Scientist: The target is phosphoribosyl-ATP pyrophosphatase from Bacillota: MDDTLKKLYQVVISRKEQPQEGSYTCYLFEKGLDKILKKVGEECAETIIAAKNGVQADTVGEISDLIYHLTVMMVQQGIPLEAVMEELEHRSQKIGNLKQFHVSDHNT

The starting binder is an antibody Fv: VH: QVQLQQSGTELVMPGASVKMSCKASGYRFKYYSMHWVKQRPGQGLEWIGSIEFGDKEISHNEKFKGKATLTVDESSSTAYMQLSSLTSEDSAVYFCSRSDAFDPPFEYWGQGTSVTVSS VL: DIVLTQSPAILSVSPGERVSFSCRASQNVRNNLHWYQQRTNESPRLIIKYASQSASGIPSRFSGSGSGTDFTLSINSVESEDIADYYCQQALKLPYTFGGGTKLELK

Structure prediction before any mutation:
């Protein structure tokens, strides 16, 4: 099991700190916050459209595109990934249900 | 899972144009760039340029500006390259390639389109 | 343009031997130097990325080292399937450039 979101965040940071020419991530940072925010909005709309169309693979793609652009936004704004993950963990502890499977006799 | 399928072999006359395609499948990140690379027989690899699918941004090797025209059809995940004013120097195998979702290096390569410019 | 000079042009080795490929950049490319294998009549295949990272599915006998301007690809025990041309490539600055290649052949 990988910490894929953490790896993505580190790659995006590296593109901001050590730019390389021809990189889409570097292009986004060069264009600045307004461009990045526009992409977040566009991918949110695309995710809604894909969900209504009902093709799972397309929806996975649009969710992934949205998460990528949110990650760029977090780096642009100086928002640590850990801060977001801690907030989500806090919320999950309040919502969590854990069912235990009982080993039982089912001959009735 | 990513596959790049290129159009077939081209035998063309000097002075003509040719347009080749590269269709991507098995991949969902639409903001990648498609890159094009030239390889002449017995010679190395030469980067031609790239086009980004989302915003259609083009980066090109100045050597190929005016020779190669790059376009994309985002809805079909297909990139195109047109070569104009063909000469014998354009006889080569042309590859499309793309990076992982984040940028170069070139992790995925098409099978190549062979172009032969006959006299 | 950043020129990548590969040496030697041809490496002839016996199976099981260790072999090294050299790539020198005309400018500092940091670690943005990548290695590709190309067998006869095939597409290039990425084997090492960012100077030293193994690409997905590449046998552990392949390794890379170097930074800045001097880079090395090594195969610690050559196998017959390793017969190919090997290219280095920089992706730090446009235009992206490749070295002239080194041909690996078996005696």
């Amino acid at each position: 099991m990988d910490d894929t979101l953490k790896k993505l965040y580190q790659v995006v940071i590296s593109r901001k700190e050590q730019p390389q020419e021809g990189s889409y991530t570097c292009y986004l940072f060069e264009k600045g916050l307004d461009k990045i925010l526009k992409k977040v909005g566009e991918e949110c709309a695309e995710t809604i459209i894909a969900a209504k169309n009902g093709v799972q693979a397309d929806t996975v793609g649009e969710i992934s595109d949205l998460i990528y652009h949110l990650t760029v936004m977090m780096v642009q704004q100086g928002i640590p990934l850990e801060a977001v993950m801690e907030e989500l963990e806090h919320r999950s502890q309040k919502i969590g249900n854990l069912k235990q499977f009982h080993v039982s006799d089912h001959n009735t | 899972q990513v596959q790049l399928q290129q159009s077939g072999t081209e035998l063309v006359m000097p002075g003509a144009s040719v347009k080749m395609s590269c269709k991507a499948s098995g991949y969902r990140f639409k903001y990648y760039s498609m890159h094009w690379v030239k390889q002449r027989p017995g010679q190395g690899l030469e980067w031609i340029g790239s086009i980004e699918f989302g915003d259609k941004e083009i980066s090109h090797n100045e050597k190929f500006k005016g020779k190669a025209t790059l376009t994309v059809d985002e809805s079909s995940s297909t990139a195109y390259m047109q070569l104009s004013s063909l000469t014998s120097e354009d006889s080569a195998v042309y590859f499309c390639s793309r990076s992982d979702a984040f940028d170069p290096p070139f992790e995925y390569w098409g099978q190549g389109t062979s172009v032969t410019v006959s006299s | 343009d950043i020129v990548l000079t590969q040496s030697p042009a041809i490496l002839s080795v016996s199976p099981g031997e260790r072999v090294s490929f050299s790539c020198r950049a005309s400018q500092n490319v940091r670690n943005n130097l990548h290695w590709y294998q190309q067998r006869t009549n095939e597409s290039p295949r990425l084997i090492i990325k960012y100077a030293s990272q193994s690409a997905s599915g590449i046998p552990s006998r392949f390794s890379g080292s170097g930074s800045g301007t001097d880079f090395t690809l090594s195969i610690n025990s050559v196998e017959s399937e390793d017969i190919a041309d090997y290219y280095c490539q920089q992706a730090l600055k446009l235009p992206y450039t490749f070295g002239g290649g080194t041909k690996l052949e078996l005696k």

Where do they meet?

Colleague: The light chain sits mainly on the target's Pro19 to Ser23 loop, while the heavy chain also covers neighbouring helices. Numbering runs sequentially along each chain, not by an antibody scheme. Every structure and binding verdict here is computed, not measured.

Scientist: The first trial is light-chain Leu94Phe in CDR-L3, where leucine rests against target Glu21 and hydrogen-bonds to it through its own backbone. Which way does affinity shift?

Colleague: Upward, by prediction, so this becomes the baseline. Phenylalanine keeps both contacts and adds target Gly22, probably because a broad ring can lie close against glycine.

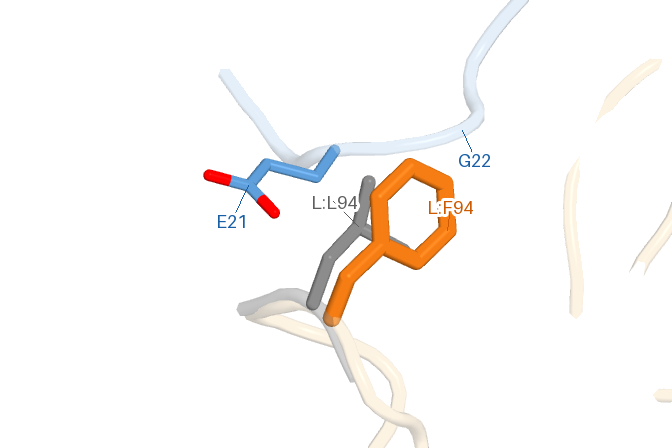
Light-chain Leu94Phe beside target Glu21 and Gly22, with the old side chain gray, the new one orange and target residues blue. Only one of the repeated predictions is pictured each time, with dashes for its possible hydrogen bonds; the text counts only contacts that most of the models share.

Scientist: Heavy-chain Ser33Thr in CDR-H1 and Asp100Asn in CDR-H3 change residues without steady target contacts. Is this variant preferred?

Colleague: No, predicted binding is about equal, and the baseline stays. Threonine only grazes target Gly22, and asparagine finds no partner.

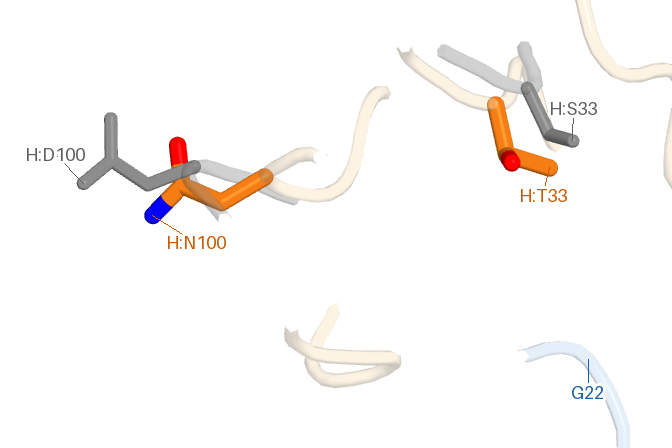
Heavy-chain Ser33Thr and Asp100Asn with target Gly22.

Scientist: Next come heavy-chain Gly54Ser and Asp103Glu with light-chain Phe94Leu. The glycine has no lasting contact, the aspartate touches target Ser23 and bonds to Tyr24's backbone, and the phenylalanine covers target Glu21 and Gly22. Claim: this binds better. Agree?

Colleague: Disagree; it is predicted to bind far worse, with no reliable pose. Giving up the ring may contribute, but the three effects cannot be separated.

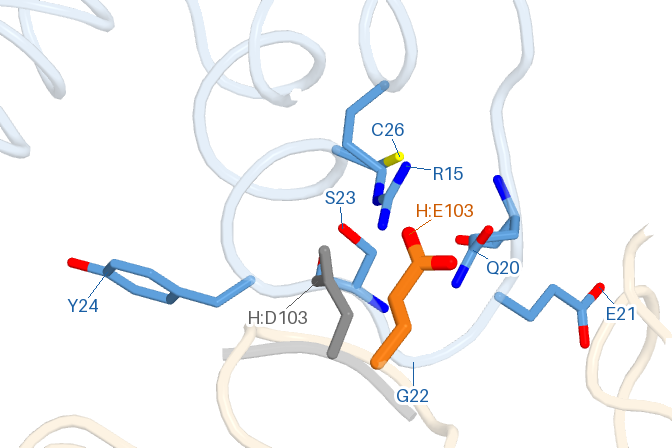
Heavy-chain Asp103Glu laid onto the earlier design's pose, near target Arg15, Ser23 and Tyr24.

Scientist: Light-chain Leu92Ser replaces a CDR-L3 leucine that leans on target Gln20 and shares a backbone hydrogen bond with Glu21. Does the binder attach better?

Colleague: No, far less well in the prediction, and its placement becomes uncertain. Serine could make the same backbone bond, so leucine's bulk probably holds this loop in position.

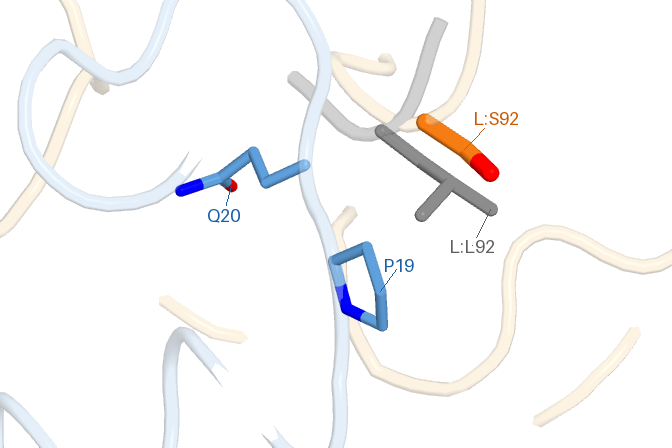
Light-chain Leu92Ser beside target Pro19 and Gln20.

Scientist: Take heavy-chain Lys30Pro and light-chain Arg30Ser, each in its chain's first CDR. Lysine forms salt bridges with target Glu43 and Glu62, while arginine bonds to the backbone of target Gln18 and Pro19. What happens to the bound state?

Colleague: It is predicted to be greatly destabilised, leaving no trustworthy pose. Both positive charges go, and proline may distort its loop; either replacement could be responsible.

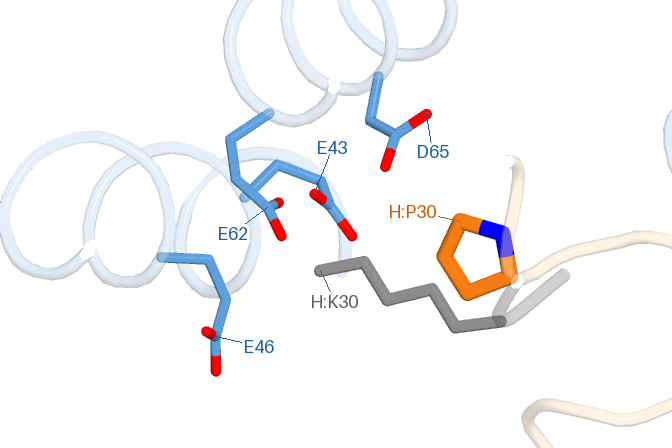
Heavy-chain Lys30Pro near target Glu43, Glu46, Glu62 and Asp65.

Scientist: Light-chain Phe94Asn and Tyr96Phe alter the ring over target Glu21 and Gly22 and the tyrosine bonded to Glu21's backbone. Where does affinity go?

Colleague: Sharply downward, as computed, with no dependable pose. Losing a packing ring and a hydrogen-bonding hydroxyl together plausibly loosens the hold on the target loop.

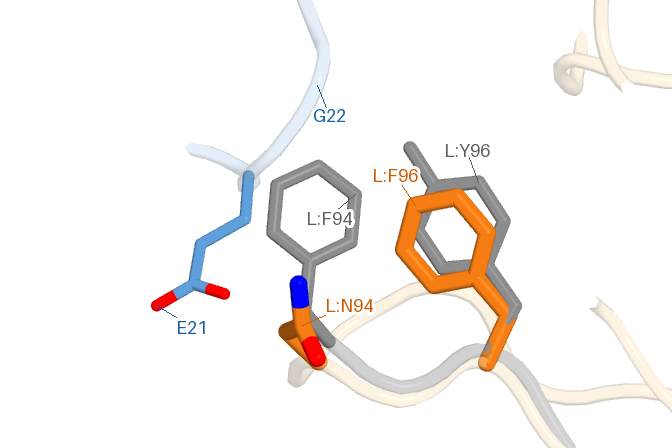
Light-chain Phe94Asn and Tyr96Phe laid onto the earlier design's pose, beside target Glu21 and Gly22.

Scientist: Heavy-chain Tyr27Asn changes a CDR-H1 ring touching target Gly61, and light-chain Phe94Arg changes the one on target Glu21 and Gly22. Would you prefer this to the baseline?

Colleague: No, the baseline is expected to bind far better. The variant cannot be placed confidently. Any attraction between arginine and target Glu21 apparently fails to make up for removing both rings.

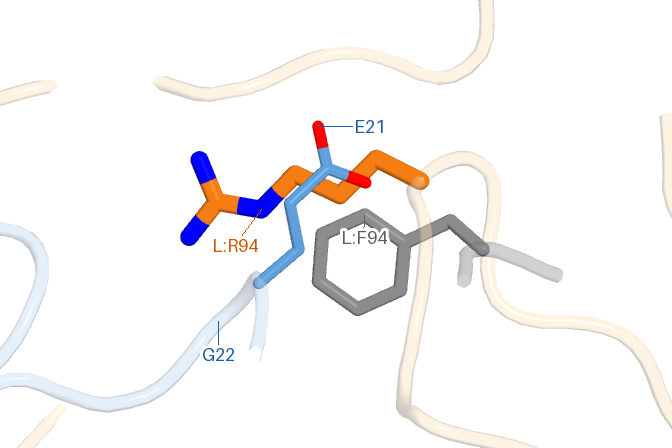
Light-chain Phe94Arg beside target Glu21 and Gly22.

Scientist: Now heavy-chain Tyr31His with Asp103Glu. The CDR-H1 tyrosine nestles among target Tyr24, Lys39, Glu43 and His69; the CDR-H3 aspartate meets target Ser23 and Tyr24. Suppose I claim an improvement.

Colleague: I disagree; predicted binding is about equal, so neither is kept. Histidine retains packing with target Tyr24 and His69 and the hydrogen bond to Glu43, which may suffice. Glutamate merely brushes target Arg15, so it seems tolerable here despite its part in an earlier loss.

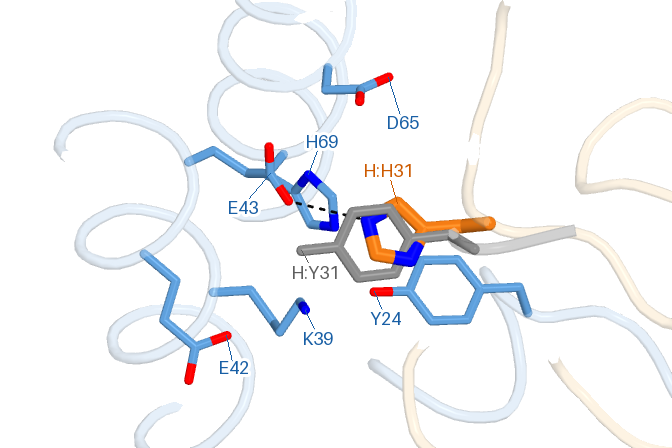
Heavy-chain Tyr31His among target Tyr24, Lys39, Glu43 and His69.

Scientist: Heavy-chain Asp55Trp replaces a CDR-H2 aspartate that hydrogen-bonds to target Tyr27 and pairs with Lys35. Is attachment better?

Colleague: No, it is modelled as much weaker, without a credible pose. This lysine-bearing patch probably favors a negative charge, and tryptophan may also be too large.

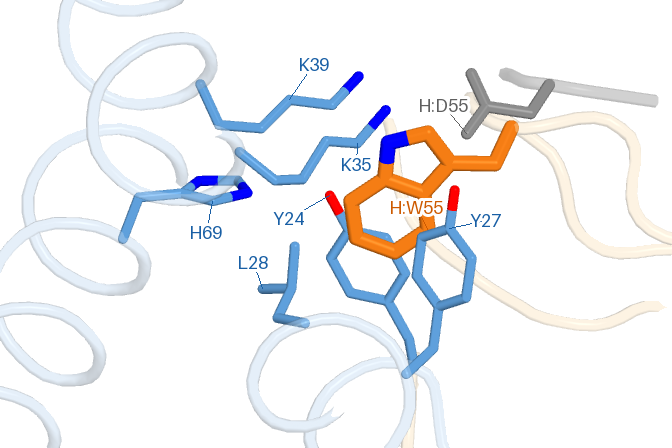
Heavy-chain Asp55Trp laid onto the earlier design's pose, near target Tyr27, Lys35 and Lys39.

Scientist: Heavy-chain Phe102Tyr adds a hydroxyl to the CDR-H3 ring against target Tyr68. How does the bound state respond?

Colleague: Its predicted stability is essentially unaltered, so phenylalanine stays. Tyrosine touches target Leu8 as well as Tyr68, and its backbone bonds to Arg15. The shared ring probably does the work.

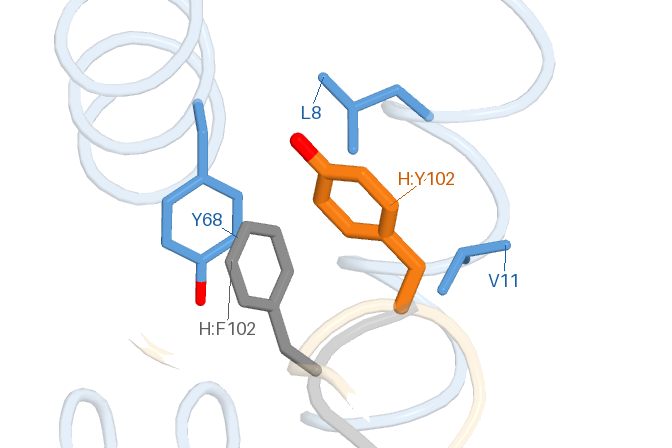
Heavy-chain Phe102Tyr with the old binder laid onto the new pose, near target Leu8, Val11 and Tyr68.

Scientist: Heavy-chain Ser33Thr returns, with Glu52Tyr in CDR-H2. Serine has no steady partner, and glutamate just reaches target Tyr24. Which direction does affinity take?

Colleague: It is predicted to rise, and both enter the baseline. Tyrosine lies against target Gly22, Tyr24 and Tyr27, while threonine bonds to Gly22's backbone. Aromatic packing seems the likelier cause, since threonine did little earlier, but the two may cooperate.

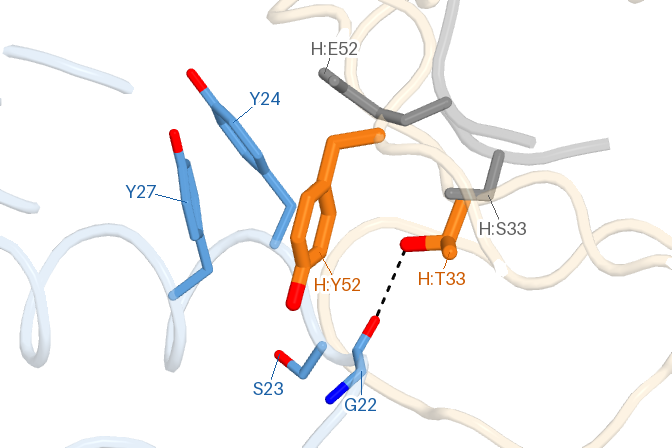
Heavy-chain Glu52Tyr and Ser33Thr beside target Gly22, Ser23, Tyr24 and Tyr27.

Scientist: Consider heavy-chain Gly54Ser and Asp55Glu. Glycine skims target Lys39, while aspartate now bridges to target Lys35 and Lys39 and bonds to Tyr27. Is this variant preferable?

Colleague: Yes, it is predicted to bind better, and both carry forward. Serine grazes target Tyr24. Glutamate loses the hydrogen bond but keeps both salt bridges and presses against target Tyr24, Tyr27 and Lys39. Nearby, heavy-chain Glu57 gains bonds to target Tyr27 and Lys31. The longer acid may fit better, though this trial does not isolate it.

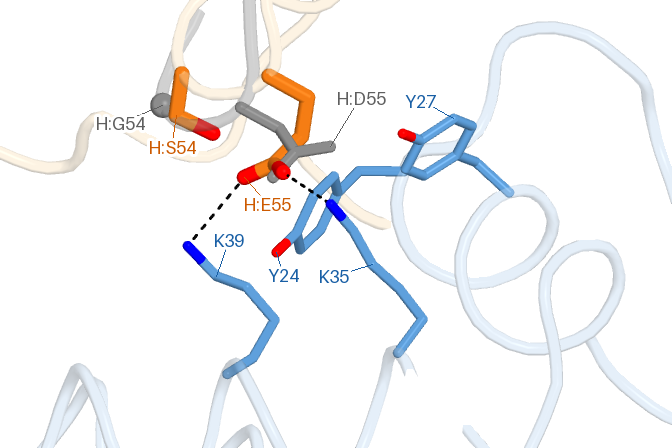
Heavy-chain Asp55Glu and Gly54Ser near target Tyr24, Tyr27, Lys35 and Lys39.

Scientist: Heavy-chain Phe29Ser and Asp100Asn replace a CDR-H1 ring on target Asp65 and an aspartate without a steady contact. Would you agree this binds better?

Colleague: No, it is computed to be about equal, and the baseline stands. Serine hardly reaches target Asp65, and heavy-chain Arg28 loses its salt bridges to target Glu62 and Asp65. Light-chain Tyr50 gains a hydrogen bond to target Arg15, perhaps compensating.

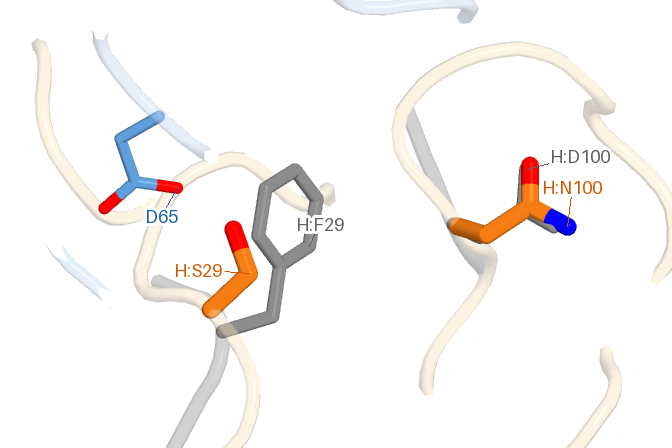
Heavy-chain Phe29Ser and Asp100Asn with target Asp65.

Scientist: Heavy-chain Ile58Ala in CDR-H2 comes with Asp100Asn. Neither old residue consistently touches the target. Does attachment improve?

Colleague: No, it is predicted to stay about as before, so neither is kept. The new residues also lack steady contacts, which probably explains it.

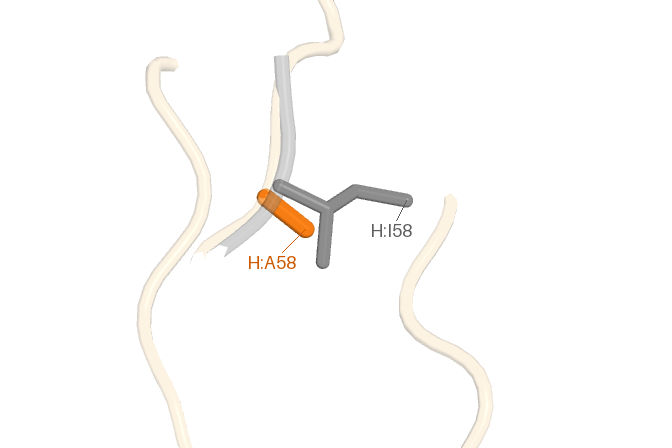
Heavy-chain Ile58Ala, with no target residue close enough to draw.

Scientist: This trial combines heavy-chain Phe29Ser and Pro105Ala with light-chain Arg30Asn. Phenylalanine touches target Asp65, the CDR-H3 proline has no stable contact, and arginine meets target Gln18 and Pro19. What is the impact on the bound state?

Colleague: It is stabilised in the prediction, and all three join the baseline. Serine grazes target Asp65; the other two make no steady contact. Heavy-chain Arg28 again loses its salt bridges, while heavy-chain Tyr31 and light-chain Tyr50 gain hydrogen bonds to target Lys39 and Arg15, respectively. The loops may settle differently, but the contacts do not clearly explain the gain.

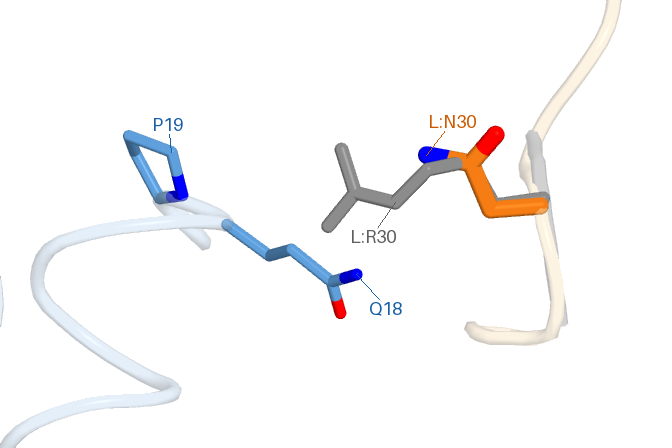
Light-chain Arg30Asn near target Gln18 and Pro19.

Scientist: Heavy-chain Tyr52Met and light-chain Phe94Leu replace two rings on target Gly22, the first also touching Tyr24 and Tyr27, the second Glu21. Which way does affinity move?

Colleague: Downward, by prediction. Methionine still meets target Tyr24 and Tyr27, and leucine Glu21, but both lose Gly22, as does heavy-chain Thr33. That suggests covering this glycine matters.

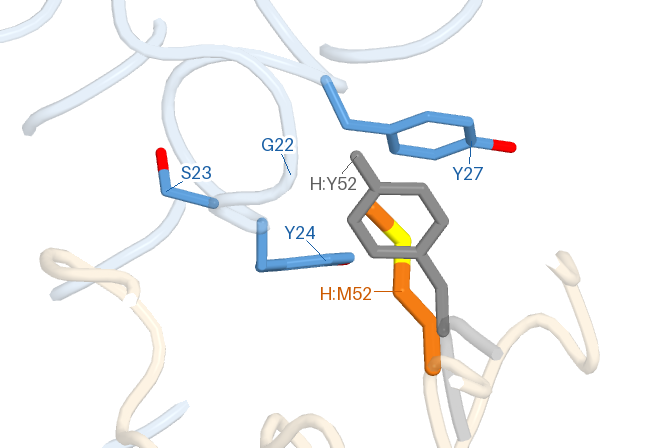
Heavy-chain Tyr52Met beside target Gly22, Ser23, Tyr24 and Tyr27.

Scientist: Take heavy-chain Arg28Val, Thr33Gln and Pro104Asp. Arginine brushes target Ala57 and Val60, threonine bonds to target Gly22's backbone, and proline rests on target Gln20. Is this preferred?

Colleague: No, the baseline is predicted to bind far better. Valine has no steady contact, although glutamine keeps the bond and aspartate bonds to target Gln20. Despite gains elsewhere, CDR-H2 loses contacts with target Tyr27 and Lys39, so a shifted fit may be the cost.

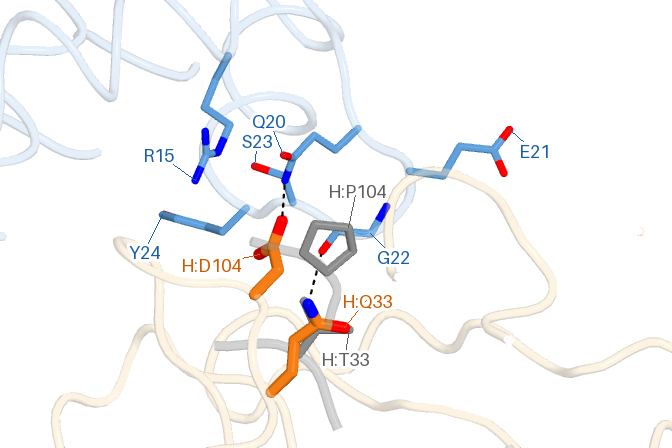
Heavy-chain Pro104Asp and Thr33Gln near target Arg15, Gln20 and Gly22.

Scientist: Which design is best overall?

Colleague: The one with heavy-chain Phe29Ser, Ser33Thr, Glu52Tyr, Gly54Ser, Asp55Glu and Pro105Ala, plus light-chain Arg30Asn and Leu94Phe. It has a confidently modelled interface and is predicted to bind far better than the start.

Its sequence is: VH: QVQLQQSGTELVMPGASVKMSCKASGYRSKYYTMHWVKQRPGQGLEWIGSIYFSEKEISHNEKFKGKATLTVDESSSTAYMQLSSLTSEDSAVYFCSRSDAFDPAFEYWGQGTSVTVSS VL: DIVLTQSPAILSVSPGERVSFSCRASQNVNNNLHWYQQRTNESPRLIIKYASQSASGIPSRFSGSGSGTDFTLSINSVESEDIADYYCQQALKFPYTFGGGTKLELK

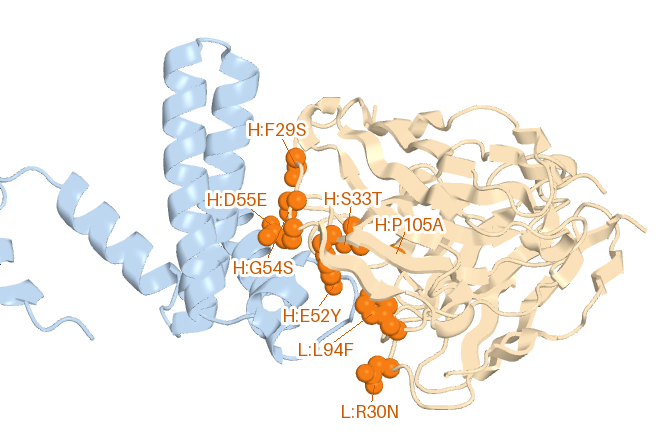
The whole final complex, with the target pale blue, the binder pale orange and side chains that differ from the start as orange spheres.

Scientist: What does this target want from a binder?

Colleague: The predictions favor aromatic rings around target Gly22, at light-chain 94 and heavy-chain 52, with heavy-chain Thr33 bonding to that glycine's backbone and light-chain Leu92 and Tyr96 holding the same loop. They favor an acid at heavy-chain 55, facing target Lys35 and Lys39. Heavy-chain 31 accepts tyrosine or histidine, both able to bond to target Glu43, and heavy-chain 102 accepts phenylalanine or tyrosine against target Tyr68.

They disfavor serine at light-chain 92 and tryptophan at heavy-chain 55. With less certainty, because those replacements came in groups, they also argue against proline at heavy-chain 30 and against giving up either ring on target Gly22.